User: The target is large ribosomal subunit protein bL27c, or possibly one domain of it, and the binder is a 93-residue minibinder.

Target: MAHKKGSGSTKNGRDSTSKRLGIKKYGGHLVNPGNIIVRQRGSKFKPGFNVSQGKDYTIFSLVSGIVRFEGSCKKKMKISVYPI

Starting binder: GPKVKVSNFSDDLLSRIVRELFDISNSVGEEVQKQSGAAARHRERLIDLMMELVFYIVDDEDIPEALLDQIEAAAARNPLFESRVNAVLAKLR

What is the site like?

Model: It consists mostly of strands and loops, where target Tyr26, Phe45, Phe69 and Met77 offer nonpolar surface alongside the positively charged Lys44, Arg68 and Lys74. Binder helices 1 and 2 lie against it. Every structure and outcome here is a computed prediction, not a measurement. Each trial mutates the template, meaning the best design so far.

User: Binder Met51, on helix 2, rests against target Ile23 and Phe69. Say whether Met51 to Glu raises binding.

Model: It doesn't; it lowers predicted binding. No reliable pose emerges, plausibly because a charge is costly to bury against nonpolar side chains.

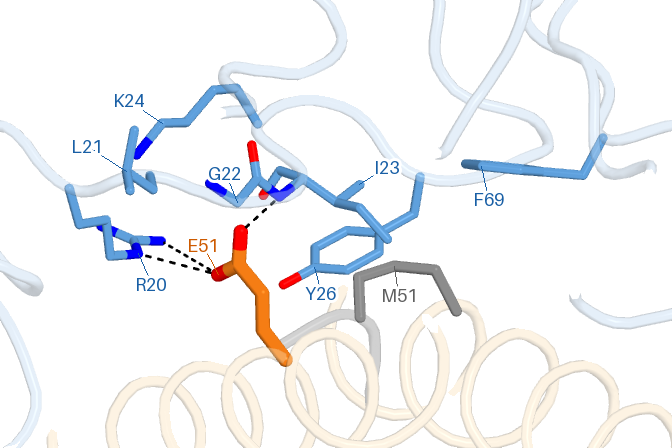
Met51 to Glu, with the old side chain gray, the new one orange, and target residues including Ile23 and Phe69 blue. Each close-up shows one of several predicted models, with close polar atoms joined by dashes; a bond that most other predictions lack is treated as absent in the text.

User: Binder Gln33, on helix 1, touches target Gly28 and hydrogen-bonds to its backbone. What is the expected affinity change for Gln33 to Tyr?

Model: None to speak of. Tyrosine lies against target Gly28 and His29, and that packing may offset the lost hydrogen bond.

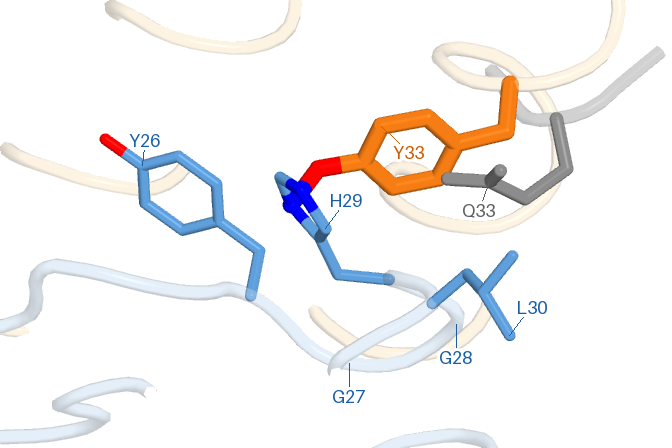
Gln33 to Tyr, with target Gly28 and His29.

User: Binder Phe22, on helix 1, contacts target Phe45, Phe69, Glu70 and Met77. Is Phe22 to Leu likely to make the binder stickier?

Model: Yes, it is predicted to be stickier, and this becomes the template. Leucine meets target Phe69, Glu70 and Gly71 in a shifted pose, where binder Asp23 replaces Glu30 in a salt bridge to target Arg68. A smaller nonpolar side chain may let the helix settle better.

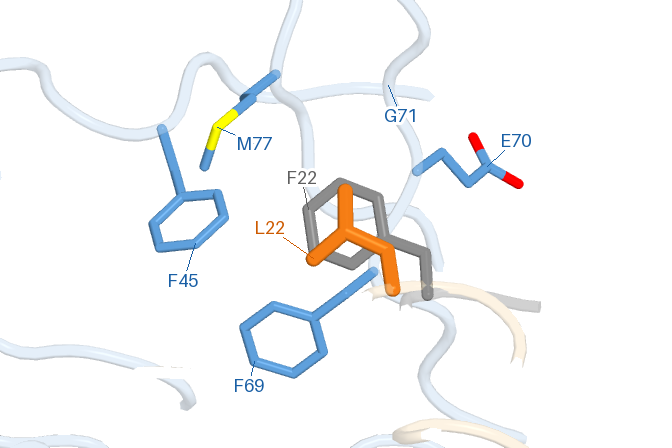
Phe22 to Leu, with target Phe45, Phe69, Glu70 and Gly71.

User: Leu22 now sits against target Phe69, Glu70 and Gly71. Can I order Leu22 to Tyr without worrying about losing binding?

Model: No, predicted binding drops. Tyrosine touches target Phe69, Glu70 and Met77, but the pose moves and binder Asp23 loses its salt bridge. The ring may be too bulky.

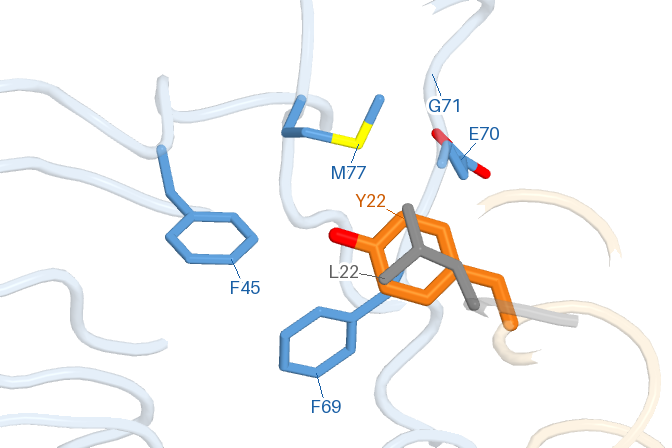
Leu22 to Tyr, with target Phe69, Glu70 and Met77.

User: Binder Ser15, on helix 1, only grazes target Ser72 and Cys73. Is Ser15 to Asn an improvement over the template?

Model: No, it's predicted to be on par. In a shifted pose, asparagine contacts target Cys73 and hydrogen-bonds to the Lys74 backbone. The contacts don't explain why this brings no gain.

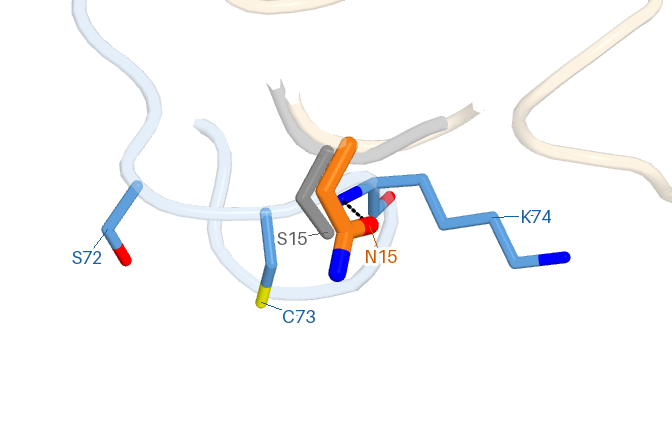
Ser15 to Asn, with target Ser72, Cys73 and Lys74.

User: In this template, Gln33 leans on target His29. Say whether Gln33 to Ser raises binding.

Model: It doesn't; predicted binding is flat. The pose shifts, and serine makes no lasting target contact. With tyrosine also neutral, this position seems to contribute little.

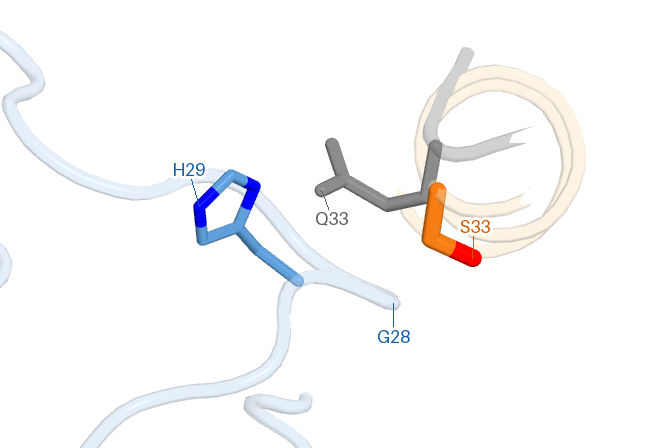
Gln33 to Ser, with target Gly28 and His29.

User: Back to binder Leu22, beside target Phe69, Glu70 and Gly71. What is the expected affinity change for Leu22 to Trp?

Model: A large predicted decrease. Tryptophan reaches target Phe45, Phe69, Glu70 and Met77, but binder Asp23 and Asn26 both lose target Arg68. Its bulk probably displaces the helix.

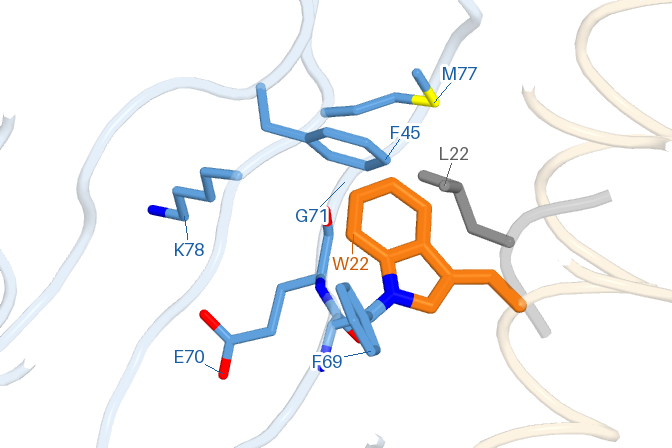
Leu22 to Trp, with target Phe45, Phe69, Glu70 and Met77.

User: Binder Asp59, on helix 2, forms a salt bridge with target Lys44. Is Asp59 to Glu likely to make the binder stickier?

Model: No, it is predicted to be less sticky. The pose changes, and glutamate only brushes target Gln40, Arg41 and Lys44. The extra methylene may carry the charge past its partner.

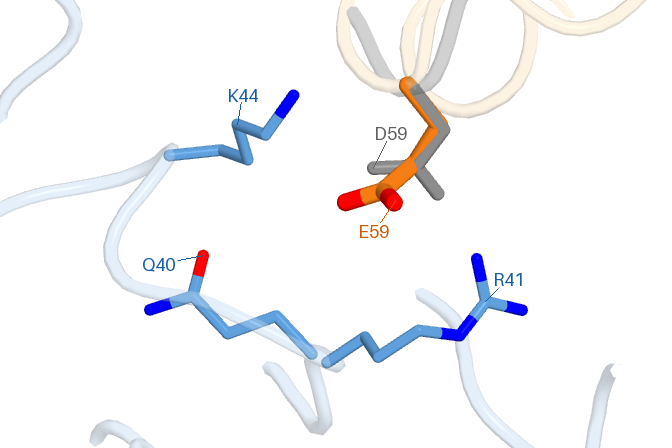
Asp59 to Glu, with the old binder overlaid on the new pose, near target Gln40, Arg41 and Lys44.

User: Binder Glu30, on helix 1, currently touches target Gly28. Can I order Glu30 to Asp without worrying about losing binding?

Model: Yes, binding is expected to improve, and the mutation joins the template. As the pose adjusts, Asp30 takes over the salt bridge to target Arg68 from binder Asp23, and binder Ser15 regains a hydrogen bond to the backbone of target Lys74. The shorter acid may suit this spacing better.

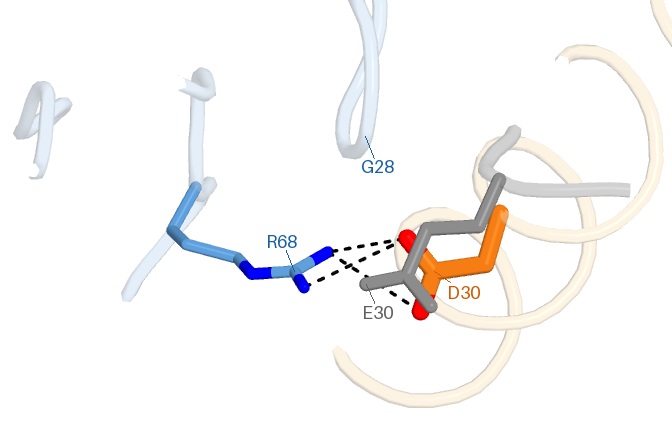
Glu30 to Asp, with target Gly28 and Arg68.

User: Binder Leu22 now nestles against target Phe69 and Met77. Is Leu22 to Asn an improvement over the template?

Model: No, it's a large step backward in the predictions, with no dependable pose. Asparagine is close to leucine in size, so its polarity is the likely problem.

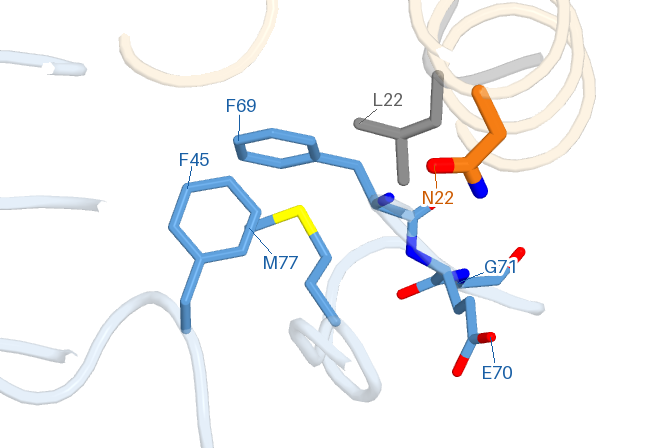
Leu22 to Asn, overlaid on the earlier design's pose, with target Phe69 and Met77.

User: Starting from that same leucine and its contacts, say whether Leu22 to Lys raises binding.

Model: It doesn't; it sharply lowers predicted binding. Lysine touches target Phe69, Glu70 and Met77 and hydrogen-bonds to the Gly71 backbone, while binder Asn26 loses its packing against target Arg68 and Phe69. The new bond probably cannot repay placing a charge in a nonpolar patch.

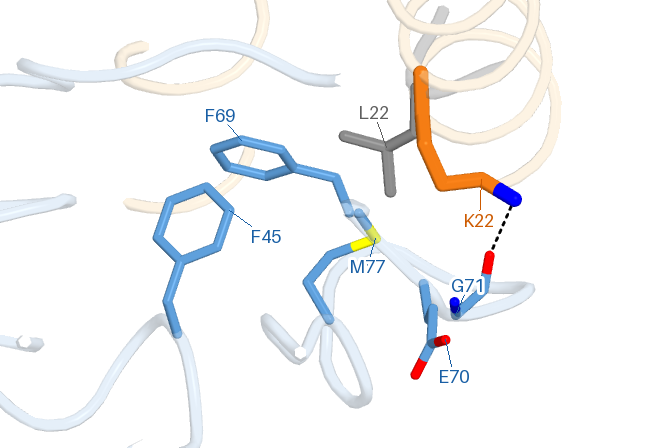
Leu22 to Lys, with target Phe69, Glu70, Gly71 and Met77.

User: Binder Ile47, on helix 2, presses against target Tyr26. What is the expected affinity change for Ile47 to Val?

Model: A predicted decrease. Valine still touches target Tyr26, so the contacts offer no clear cause, though with one carbon fewer it may cover the ring less well.

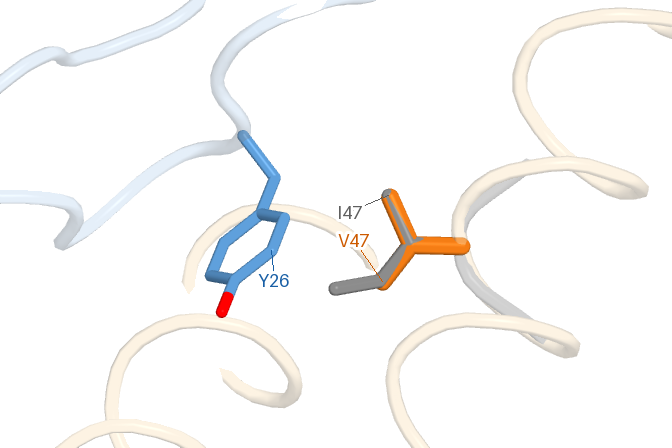
Ile47 to Val, with the old binder overlaid on the new pose, beside target Tyr26.

User: Binder Val32, on helix 1, has no consistent target contact in this template. Is Val32 to Trp likely to make the binder stickier?

Model: No, it is predicted to be far less sticky. Tryptophan finds no consistent contact either, so the interface doesn't explain this. The large ring might disturb the binder's own packing.

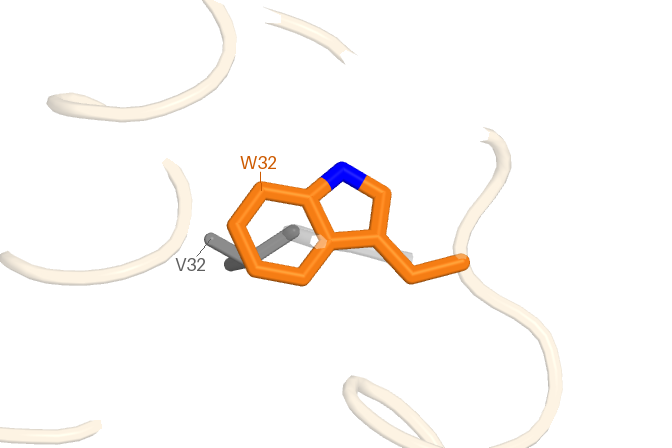
Val32 to Trp, with the old binder overlaid on the new pose and no target residue near enough to show.

User: Binder Phe55, on helix 2, lies against target Lys44 and Phe45. Can I order Phe55 to Leu without worrying about losing binding?

Model: Yes, predicted binding improves greatly, and this becomes the template. Leucine contacts target Lys19, Leu21 and Lys44. Binder Leu22 adds target Phe45 and Glu70, while binder Met51 trades target Phe45 for Leu21. Removing the rigid ring may let both helices fit more closely.

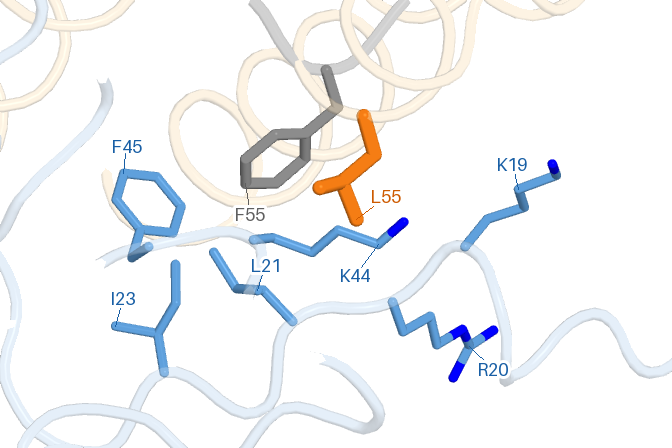
Phe55 to Leu, with target Lys19, Leu21, Lys44 and Phe45.

User: Binder Leu14, on helix 1, just skims target Lys74. Is Leu14 to Gln an improvement over the template?

Model: No, predicted binding is on par, so leucine stays. Glutamine touches and hydrogen-bonds to target Lys74. Binder Asp59 and Glu61 gain salt bridges to target Arg20, but binder Leu55, Tyr56 and Glu61 lose target Lys19. These changes may cancel.

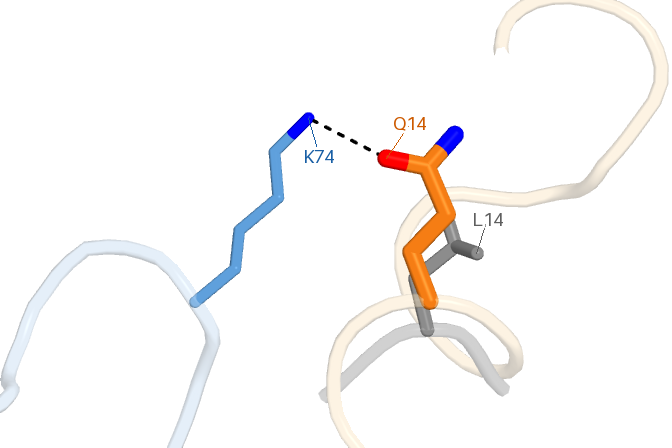
Leu14 to Gln, with target Lys74.

User: Binder Asp48, on helix 2, hydrogen-bonds to target Tyr26. Say whether Asp48 to Glu raises binding.

Model: It doesn't; it lowers predicted binding. Glutamate hardly meets target Tyr26, and binder Leu22, Met51 and Leu55 each lose some packing. The longer side chain probably spoils the hydrogen bond's geometry.

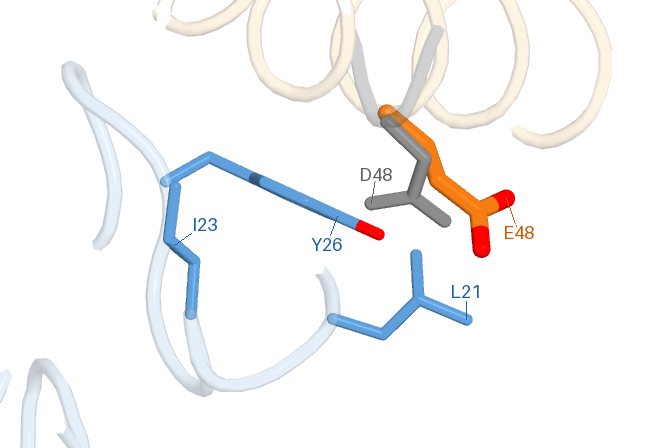
Asp48 to Glu, with target Leu21, Ile23 and Tyr26.

User: Which design comes out best overall?

Model: The one combining Phe22 to Leu, Glu30 to Asp and Phe55 to Leu. It is predicted to bind far better than the start, with a confidently modelled interface.

Final binder: GPKVKVSNFSDDLLSRIVRELLDISNSVGDEVQKQSGAAARHRERLIDLMMELVLYIVDDEDIPEALLDQIEAAAARNPLFESRVNAVLAKLR

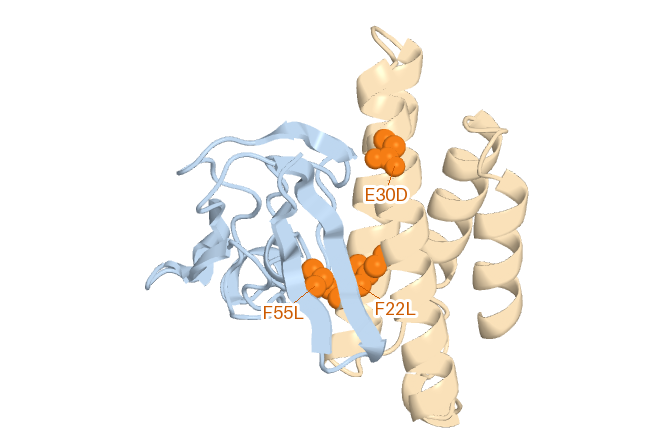
The whole final complex, with the target pale blue, the binder pale orange and the side chains that differ from the start as orange spheres.

User: What does this target want from a binder?

Model: The predictions favor medium-sized nonpolar side chains at the center: binder Leu22 against target Phe45, Phe69 and Met77, binder Met51 against target Leu21, Ile23 and Phe69, and binder Leu55 against target Lys19, Leu21 and Lys44. Beside target Tyr26, they prefer isoleucine to valine at binder position 47.

Around that center, they favor short acids. Binder Asp30 pairs with target Arg68, binder Asp48 with target Tyr26, and binder Asp59 with target Lys44, and glutamate fares worse at each. Binder Asp11 and Asp60 also pair with target Lys74, though no trial tests them.

Binder positions 14, 15 and 33 tolerate the mutations tried, without predicted gain. The predictions argue against aromatic rings, asparagine or lysine at binder position 22, glutamate at 51, phenylalanine at 55 and tryptophan at 32.